Client: Which surface of the target does this nanobody cover? The target is the transposon Tn10 TetD protein from Clostridium, possibly just one domain of it.

Target sequence: MKWLKQLSQVIDYIENNLDGVISYDEAAKIACCSTYYFQRIFSYVTGITLSEYIRRRRMTKAAFELETTNKKVMDIGLKYGYKSPTAFNRAFQSVHGVSPIAARAQGTTLNTYPPISFSISVIGGENMRYRIETKETIRIVGVRTALQEDMEWLTV

Starting nanobody: QLQLVESGGGLVQAGGSMRLSCAASGTILHLIIGWHRQAPGKQRELVAKIGGDETLYDDSVKGRFTISRDNTKNTVYLQMNSLKVEDTAVYYCAARDFILATPWYWGQGTQVTVSS

The two are predicted to dock like this:
């Protein structure tokens, strides 16, 4: 499945750049489609927006650094693209349910989000039916879009 | 279930060296792993921990103790140099899976006794 390989390559691009600049245009180039179309495909396949995936991944990596280092909270926020402590705190609290300072405290429970990965399963033993699975239980079954005449395999 | 087995403890003279080992029953690649110690009548305290490429040490052991790991052997080490009588304690290995958000798993501990 060529488009699953392209989607996996976009995930690799994102994961390698979580502490830097992530370009949606570059992600779409890897997927060989327009930026608008790529974001729709990503959302339908994964169940979350591209921006939310990136935010969850950045906040998970930030939480790891909070637990394993004595780096300042603000320096960790800057590393993951947050230019103000307030913006970092809000994003972190939205993802994890606690402040960065509280997450550093013993006994704090966090919401961790691993990288998305894809696998293909053949289901039912009939024809061309198949299933795509992720760690987050994301599934694709015969999807088709009506946006483009020559587009394959997505329903809108 | 992750299991942790400590070894390498014993009796050592002050100024001596000792290496503790913590063998895990599964991969340690994605774990946060640390050494804690508990002296008689005191609370268990962090000595050192390692996660990813990051290490963190209690100030009382910095420069004397080194934590390291061998991912191919699923083993974490604590090299203890310039040992002091104050280092006498039961040393516990502990680990958690950060991604799965597990609680800390603890080994049974190994006694380290530093004699003057």
């Amino acid at each position: 499945m060529k488009w699953l390989k392209q989607l996996s390559q976009v995930i690799d691009y994102i994961e390698n750049n979580l502490d830097g600049v992530i370009s949606y245009d570059e992600a779409a180039k890897i997927a060989c489609c327009s930026t608008y179309y790529f974001q729709r495909i990503f959302s339908y396949v994964t169940g979350i927006t591209l921006s939310e995936y990136i935010r969850r991944r950045r906040m998970t990596k930030a939480a790891f650094e909070l637990e394993t280092t004595n780096k300042k909270v603000m320096d960790i926020g800057l590393k993951y693209g947050y230019k103000s402590p307030t913006a970092f705190n809000r994003a972190f609290q939205s993802v994890h349910g606690v402040s960065p300072i509280a997450a550093r405290a013993q006994g704090t429970t966090l919401n961790t989000y691993p990288p998305i990965s894809f696998s293909i399963s053949v289901i039912g033993g009939e024809n061309m039916r198949y299933r795509i699975e992720t760690k987050e239980t994301i599934r694709i079954v015969g999807v088709r879009t009506a946006l483009q005449e020559d587009m394959e395999w997505l329903t809108v | 279930q992750l299991q942790l087995v400590e070894s390498g403890g014993g009796l050592v003279q002050a100024g001596g060296s000792m290496r503790l080992s913590c063998a895990a029953s599964g991969t340690i690649l994605h774990l946060i792993i640390g050494w804690h110690r508990q002296a008689p009548g005191k609370q268990r305290e962090l000595v050192a921990k390692i996660g990813g490429d990051e290490t963190l040490y209690d100030d009382s052991v910095k420069g004397r103790f080194t934590i390291s790991r061998d991912n191919t052997k699923n083993t974490v080490y604590l090299q203890m140099n310039s040992l002091k009588v104050e280092d006498t304690a039961v040393y516990y290995c502990a680990a958690r899976d950060f991604i799965l958000a597990t609680p800390w798993y603890w080994g049974q501990g190994t006694q380290v006794t530093v004699s003057s």

Consultant: It covers a helix bearing Ala63, Phe64, Glu67 and Thr68, the loop that follows, and another loop around Thr112 and Pro114. Numbering is sequential along each chain, with no antibody scheme. The structures are computed, and every effect I describe rests on a model's rating of the interface, with nothing measured.

The binder's Ile32, in CDR1, rests on that helix. In CDR2, Lys49 hydrogen-bonds to the backbone of target Glu67, Glu54 forms a salt bridge with target Lys71, and Leu56 meets target Asn70. CDR3 supplies Arg96, Phe98 and Ile99.

Client: With that as the working design, what do the binder mutations p.Gly52Val and p.Leu100Val do together?

Consultant: They bring a large predicted loss. Gly52 only grazes target Phe64, and Leu100 has no steady partner. The variant cannot be placed reliably on the target, and this round cannot separate the two mutations.

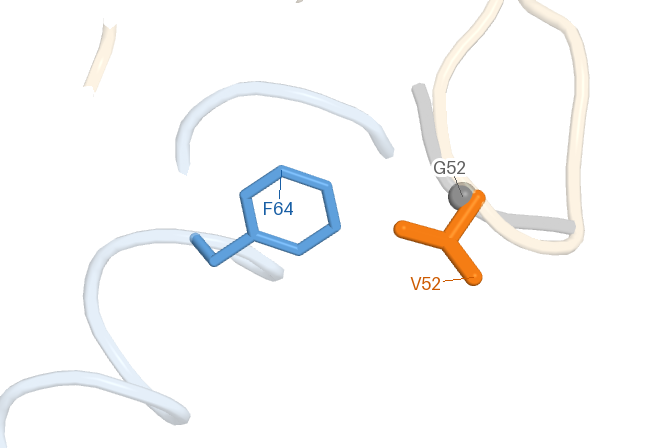
Binder p.Gly52Val near target Phe64, overlaid on the earlier pose, with the old residue gray, the new orange and the target blue. Throughout, dashed lines are the polar contacts of just the one model drawn; the text counts only contacts that most of the models share.

Client: What about p.Leu100Pro alone?

Consultant: It ranks far lower, with no dependable binding position. Leu100 has no lasting contact to lose, so contacts don't explain this. Proline may restrict the shape of CDR3.

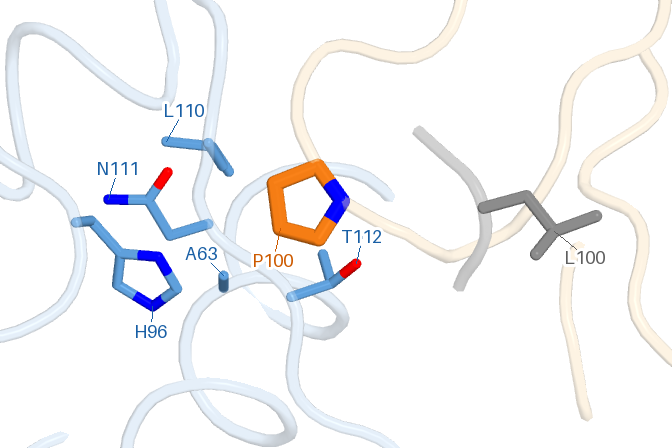
Binder p.Leu100Pro overlaid on the earlier pose, near target Leu110, Asn111 and Thr112.

Client: And p.Arg96Asn with p.Trp104Arg?

Consultant: That pair is predicted to be very harmful. Arg96 forms a salt bridge with target Glu67, which Trp104 just brushes, and the variant's placement is uncertain. Neutral asparagine cannot keep that charge pairing, though either mutation could be responsible.

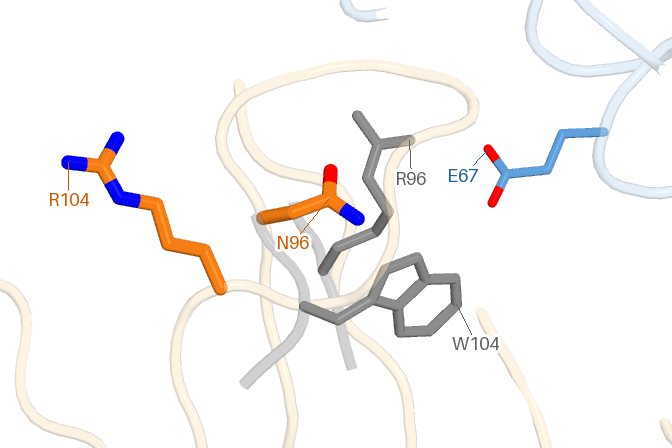
Binder p.Arg96Asn and p.Trp104Arg beside target Glu67.

Client: How does p.Ile99Pro fare?

Consultant: It ranks much lower. Ile99 lies against target Pro114 and hydrogen-bonds through its backbone to target Thr112, whereas the variant finds no convincing fit. Proline lacks an amide hydrogen and constrains the backbone, so it plausibly disrupts that bond.

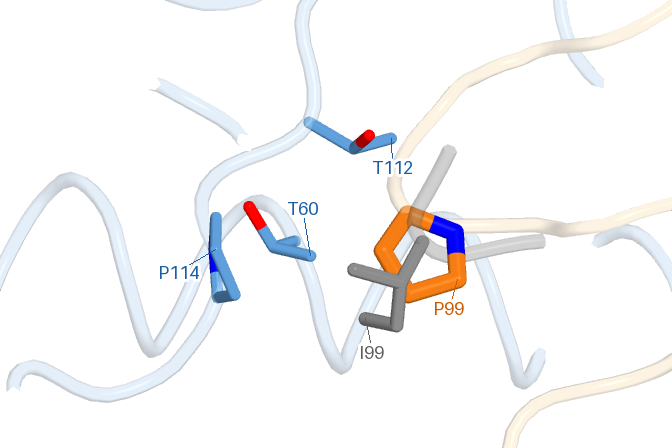
Binder p.Ile99Pro with target Thr60, Thr112 and Pro114.

Client: What happens with p.Gly52Ile?

Consultant: A large loss is predicted. Glycine's light touch on target Phe64 gives way to an uncertain complex, as in the round containing Val52. This spot may lack room for a side chain, or need glycine's backbone freedom.

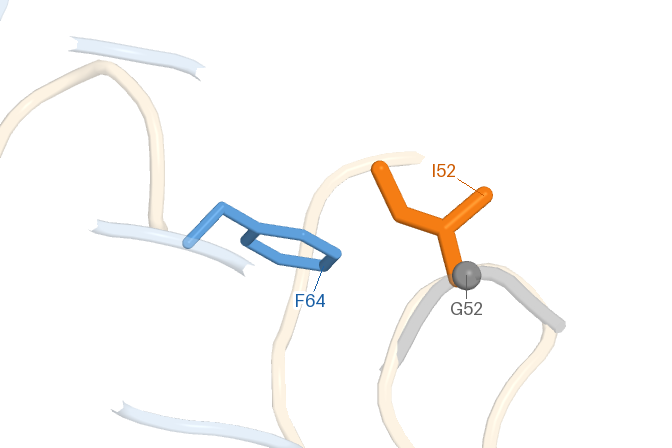
Binder p.Gly52Ile overlaid on the earlier pose, beside target Phe64.

Client: And p.Ile99Tyr?

Consultant: It is predicted to be helpful and joins the working design. Tyr99 keeps the backbone bond to target Thr112 and the contact with Pro114. It adds a hydrogen bond to target Arg57 and packing against target Thr60, Thr112 and Tyr113, while binder Leu56 gains contact with target Thr68. A broad ring with a polar tip seems suited to spanning helix and loop.

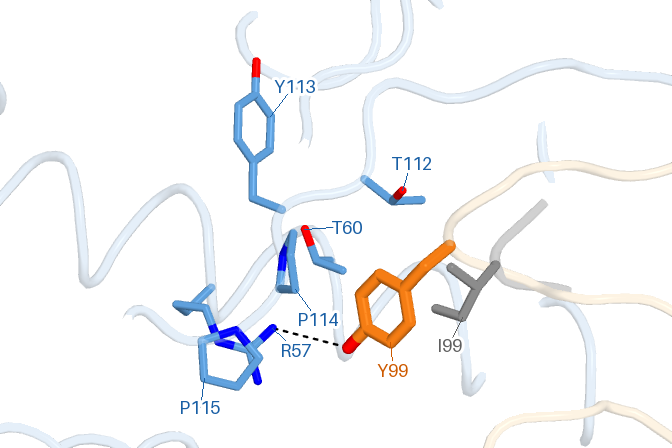
Binder p.Ile99Tyr among target Arg57, Thr60, Thr112, Tyr113 and Pro114.

Client: From there, what does p.Tyr99Val do?

Consultant: It ranks far lower, so tyrosine stays. Valine retains only the backbone bond to target Thr112, the binder shifts, and its Leu56 leaves target Thr68. Valine is probably too short to reach the ring's partners.

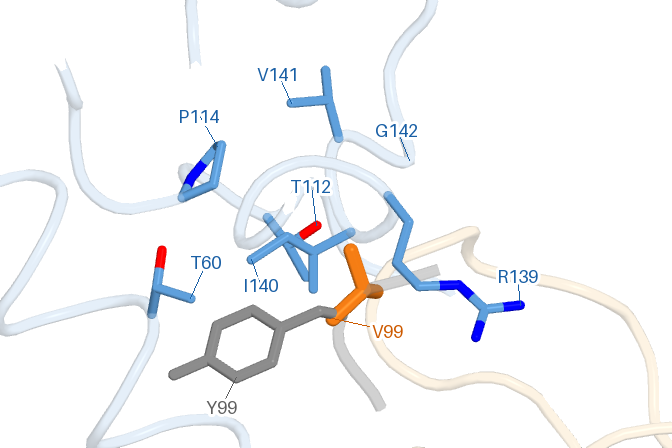
Binder p.Tyr99Val with target Thr60, Thr112 and Pro114.

Client: How about p.Ala101Asn, also in CDR3?

Consultant: That is a predicted gain, and it is carried forward. Alanine skims target Thr109, while the longer, polar asparagine settles against it. Binder Glu54 also gains contact with target Thr68, but packing is lost between binder Leu56 and target Thr68 and Thr69, and between binder Tyr99 and target Thr112. With such mixed changes, a closer fit to the loop is only a tentative explanation.

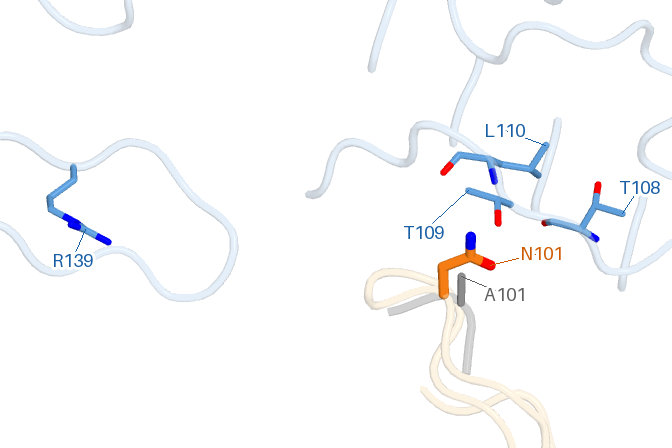
Binder p.Ala101Asn near target Thr108, Thr109 and Leu110.

Client: What comes of p.Gly51Tyr?

Consultant: It is predicted to be very harmful. Gly51, in CDR2, lightly touches target Phe64 and Thr68, and with tyrosine no trustworthy arrangement emerges. A bulky ring may crowd the helix.

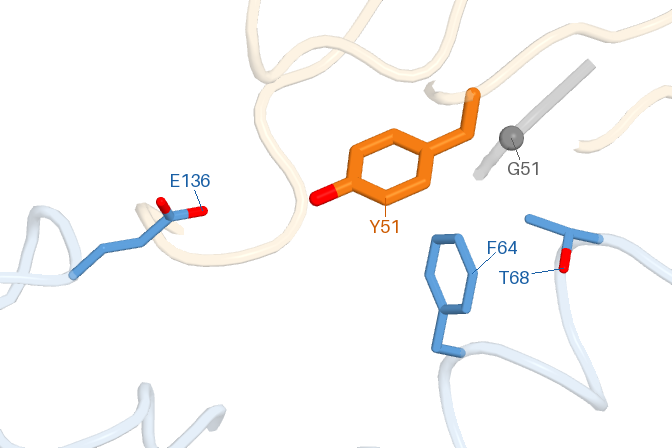
Binder p.Gly51Tyr beside target Phe64 and Thr68.

Client: And p.His30Asn with p.Glu54Asn?

Consultant: The pair ranks higher, and both enter the working design. Binder position 30, in CDR1, has no stable contact before or after. Glu54 pairs with target Lys71 but also sits near the like charge of target Glu65. Asn54 gives up the salt bridge, stays against target Thr68 and Thr69, and hydrogen-bonds to Thr68. Meanwhile binder Asn101 loses its packing with target Thr109. Less repulsion and the new bond could explain the gain, but neither mutation is tested alone.

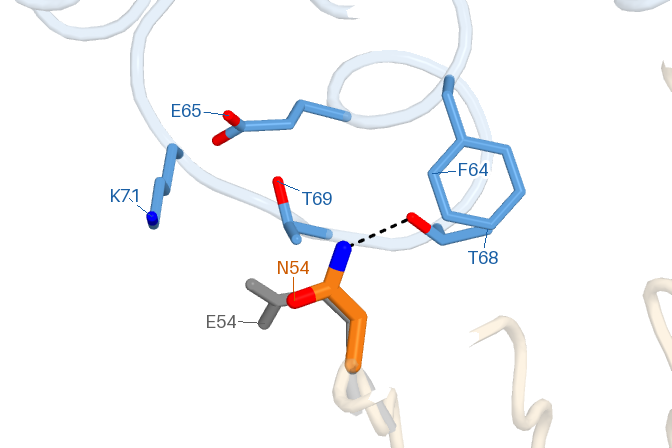
Binder p.Glu54Asn with target Glu65, Thr68, Thr69 and Lys71.

Client: What does p.Phe98Thr do?

Consultant: It gives a large predicted loss. Phe98 nestles among target Thr60, Ala63, Phe64 and Thr112, and the threonine variant has no reliable placement. A small polar side chain presumably cannot cover this largely nonpolar patch.

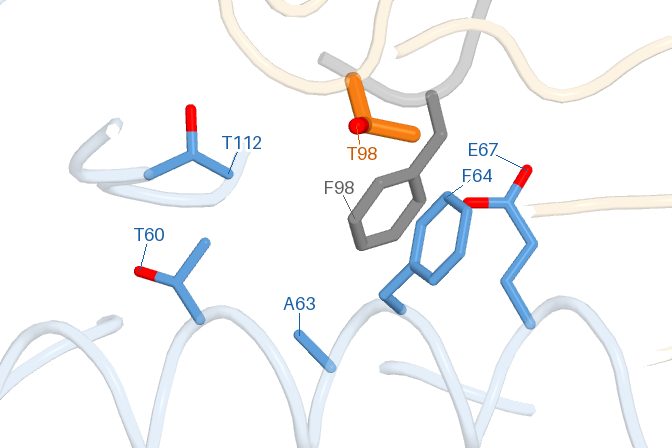
Binder p.Phe98Thr among target Thr60, Ala63, Phe64 and Thr112.

Client: And p.Arg96Ser by itself?

Consultant: It ranks far lower. Arg96 lies along target Glu67 and Thr108 and forms its salt bridge with Glu67, while serine holds no steady contact. Binder Lys49 picks up a salt bridge to that glutamate, apparently without compensating. This suggests arginine's reach and packing matter along with its charge.

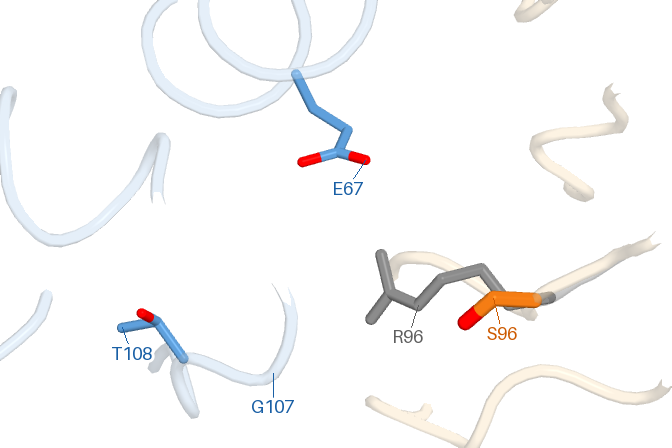
Binder p.Arg96Ser near target Glu67, Gly107 and Thr108.

Client: What about p.Lys49Arg with p.Arg96Tyr?

Consultant: Together they are predicted to be very harmful. Both original residues hold target Glu67, Lys49 by its backbone and Arg96 by its side chain, and the variant's position is unresolved. Losing Arg96 may be enough to explain this, so Arg49 cannot be judged separately.

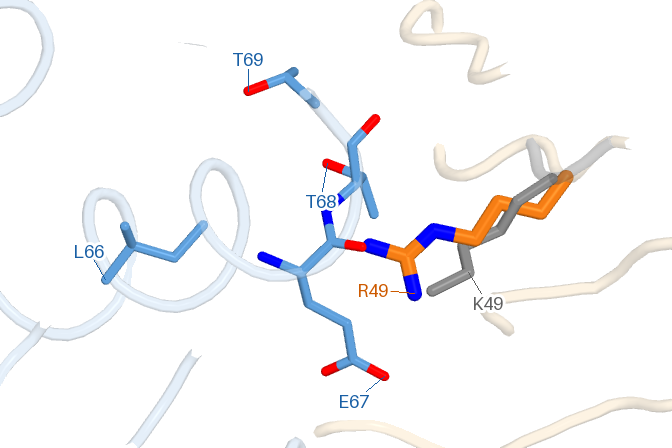
Binder p.Lys49Arg overlaid on the earlier pose, near target Leu66, Glu67, Thr68 and Thr69.

Client: How does p.Tyr99Asn compare?

Consultant: It ranks much lower. The backbone bond to target Thr112 survives, but the contacts with target Arg57, Thr60, Tyr113 and Pro114 go. Binder Phe98 also loses target Thr60, and binder Asn101 loses a hydrogen bond to the backbone of target Leu110. Polarity without the ring's size seems insufficient.

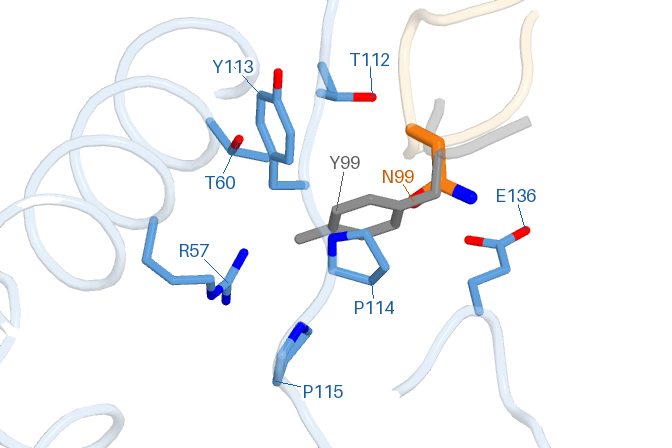
Binder p.Tyr99Asn among target Arg57, Thr60, Thr112, Tyr113 and Pro114.

Client: And p.Gly52Lys with p.Arg96Tyr?

Consultant: The predicted loss is large. The glycine beside target Phe64 and the arginine paired with target Glu67 are both replaced, and no credible complex results. Either change could account for it, given the earlier single mutations at these positions.

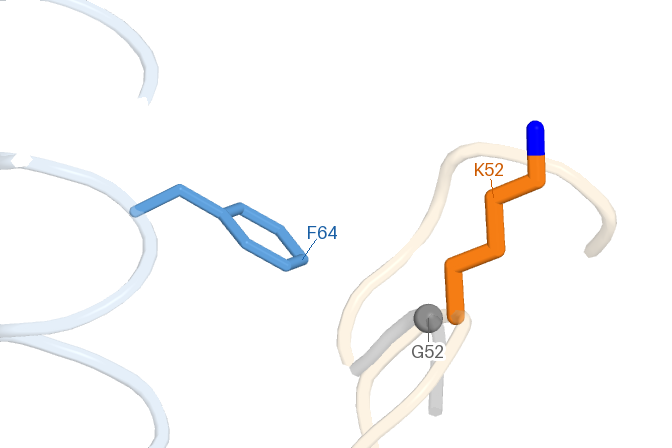
Binder p.Gly52Lys overlaid on the earlier pose, beside target Phe64.

Client: What about p.Arg96Pro with p.Phe98Val?

Consultant: That variant ranks far lower and cannot be positioned with confidence. Proline cannot form the salt bridge to target Glu67, and valine offers less surface than phenylalanine to target Ala63 and Phe64. Their shares of the loss are unknown.

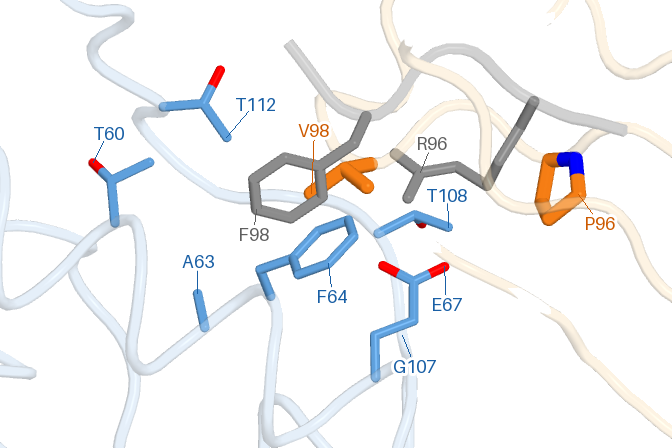
Binder p.Arg96Pro and p.Phe98Val overlaid on the earlier pose, with target Ala63, Phe64, Glu67 and Thr108.

Client: Which design ranks highest overall?

Consultant: The working design carrying p.His30Asn, p.Glu54Asn, p.Ile99Tyr and p.Ala101Asn. It ranks far higher than the start and its interface is confidently predicted, though whether it really binds is unknown.

Final sequence: QLQLVESGGGLVQAGGSMRLSCAASGTILNLIIGWHRQAPGKQRELVAKIGGDNTLYDDSVKGRFTISRDNTKNTVYLQMNSLKVEDTAVYYCAARDFYLNTPWYWGQGTQVTVSS

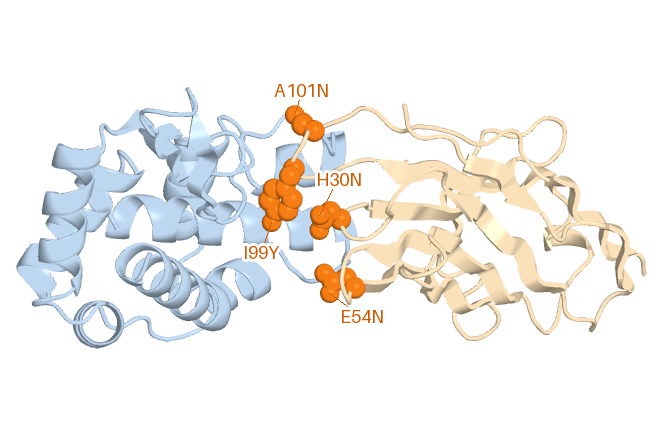
The whole final complex, with the target pale blue, the binder pale orange and side chains that differ from the start as orange spheres.

Client: So what does this target want from a binder?

Consultant: The predictions favor a CDR3 with arginine at 96 to pair with target Glu67, phenylalanine at 98 to cover target Ala63 and Phe64, and tyrosine at 99 to span from target Arg57 to Pro114 while its backbone bonds to Thr112. They also favor asparagine at binder position 101, which in the final model bonds to the backbone of target Leu110.

Around the end of the target helix, the favored binder keeps nonpolar Ile32 and Leu56, neither of them varied, and Lys49 for its bond to the target backbone. Neutral Asn54 appears to suit target Thr68, although its evidence is shared with binder Asn30.

The predictions argue against bulky replacements for binder Gly51 or Gly52, proline at 99 or 100, smaller side chains at 98 or 99, and giving up the long, positive side chain at 96.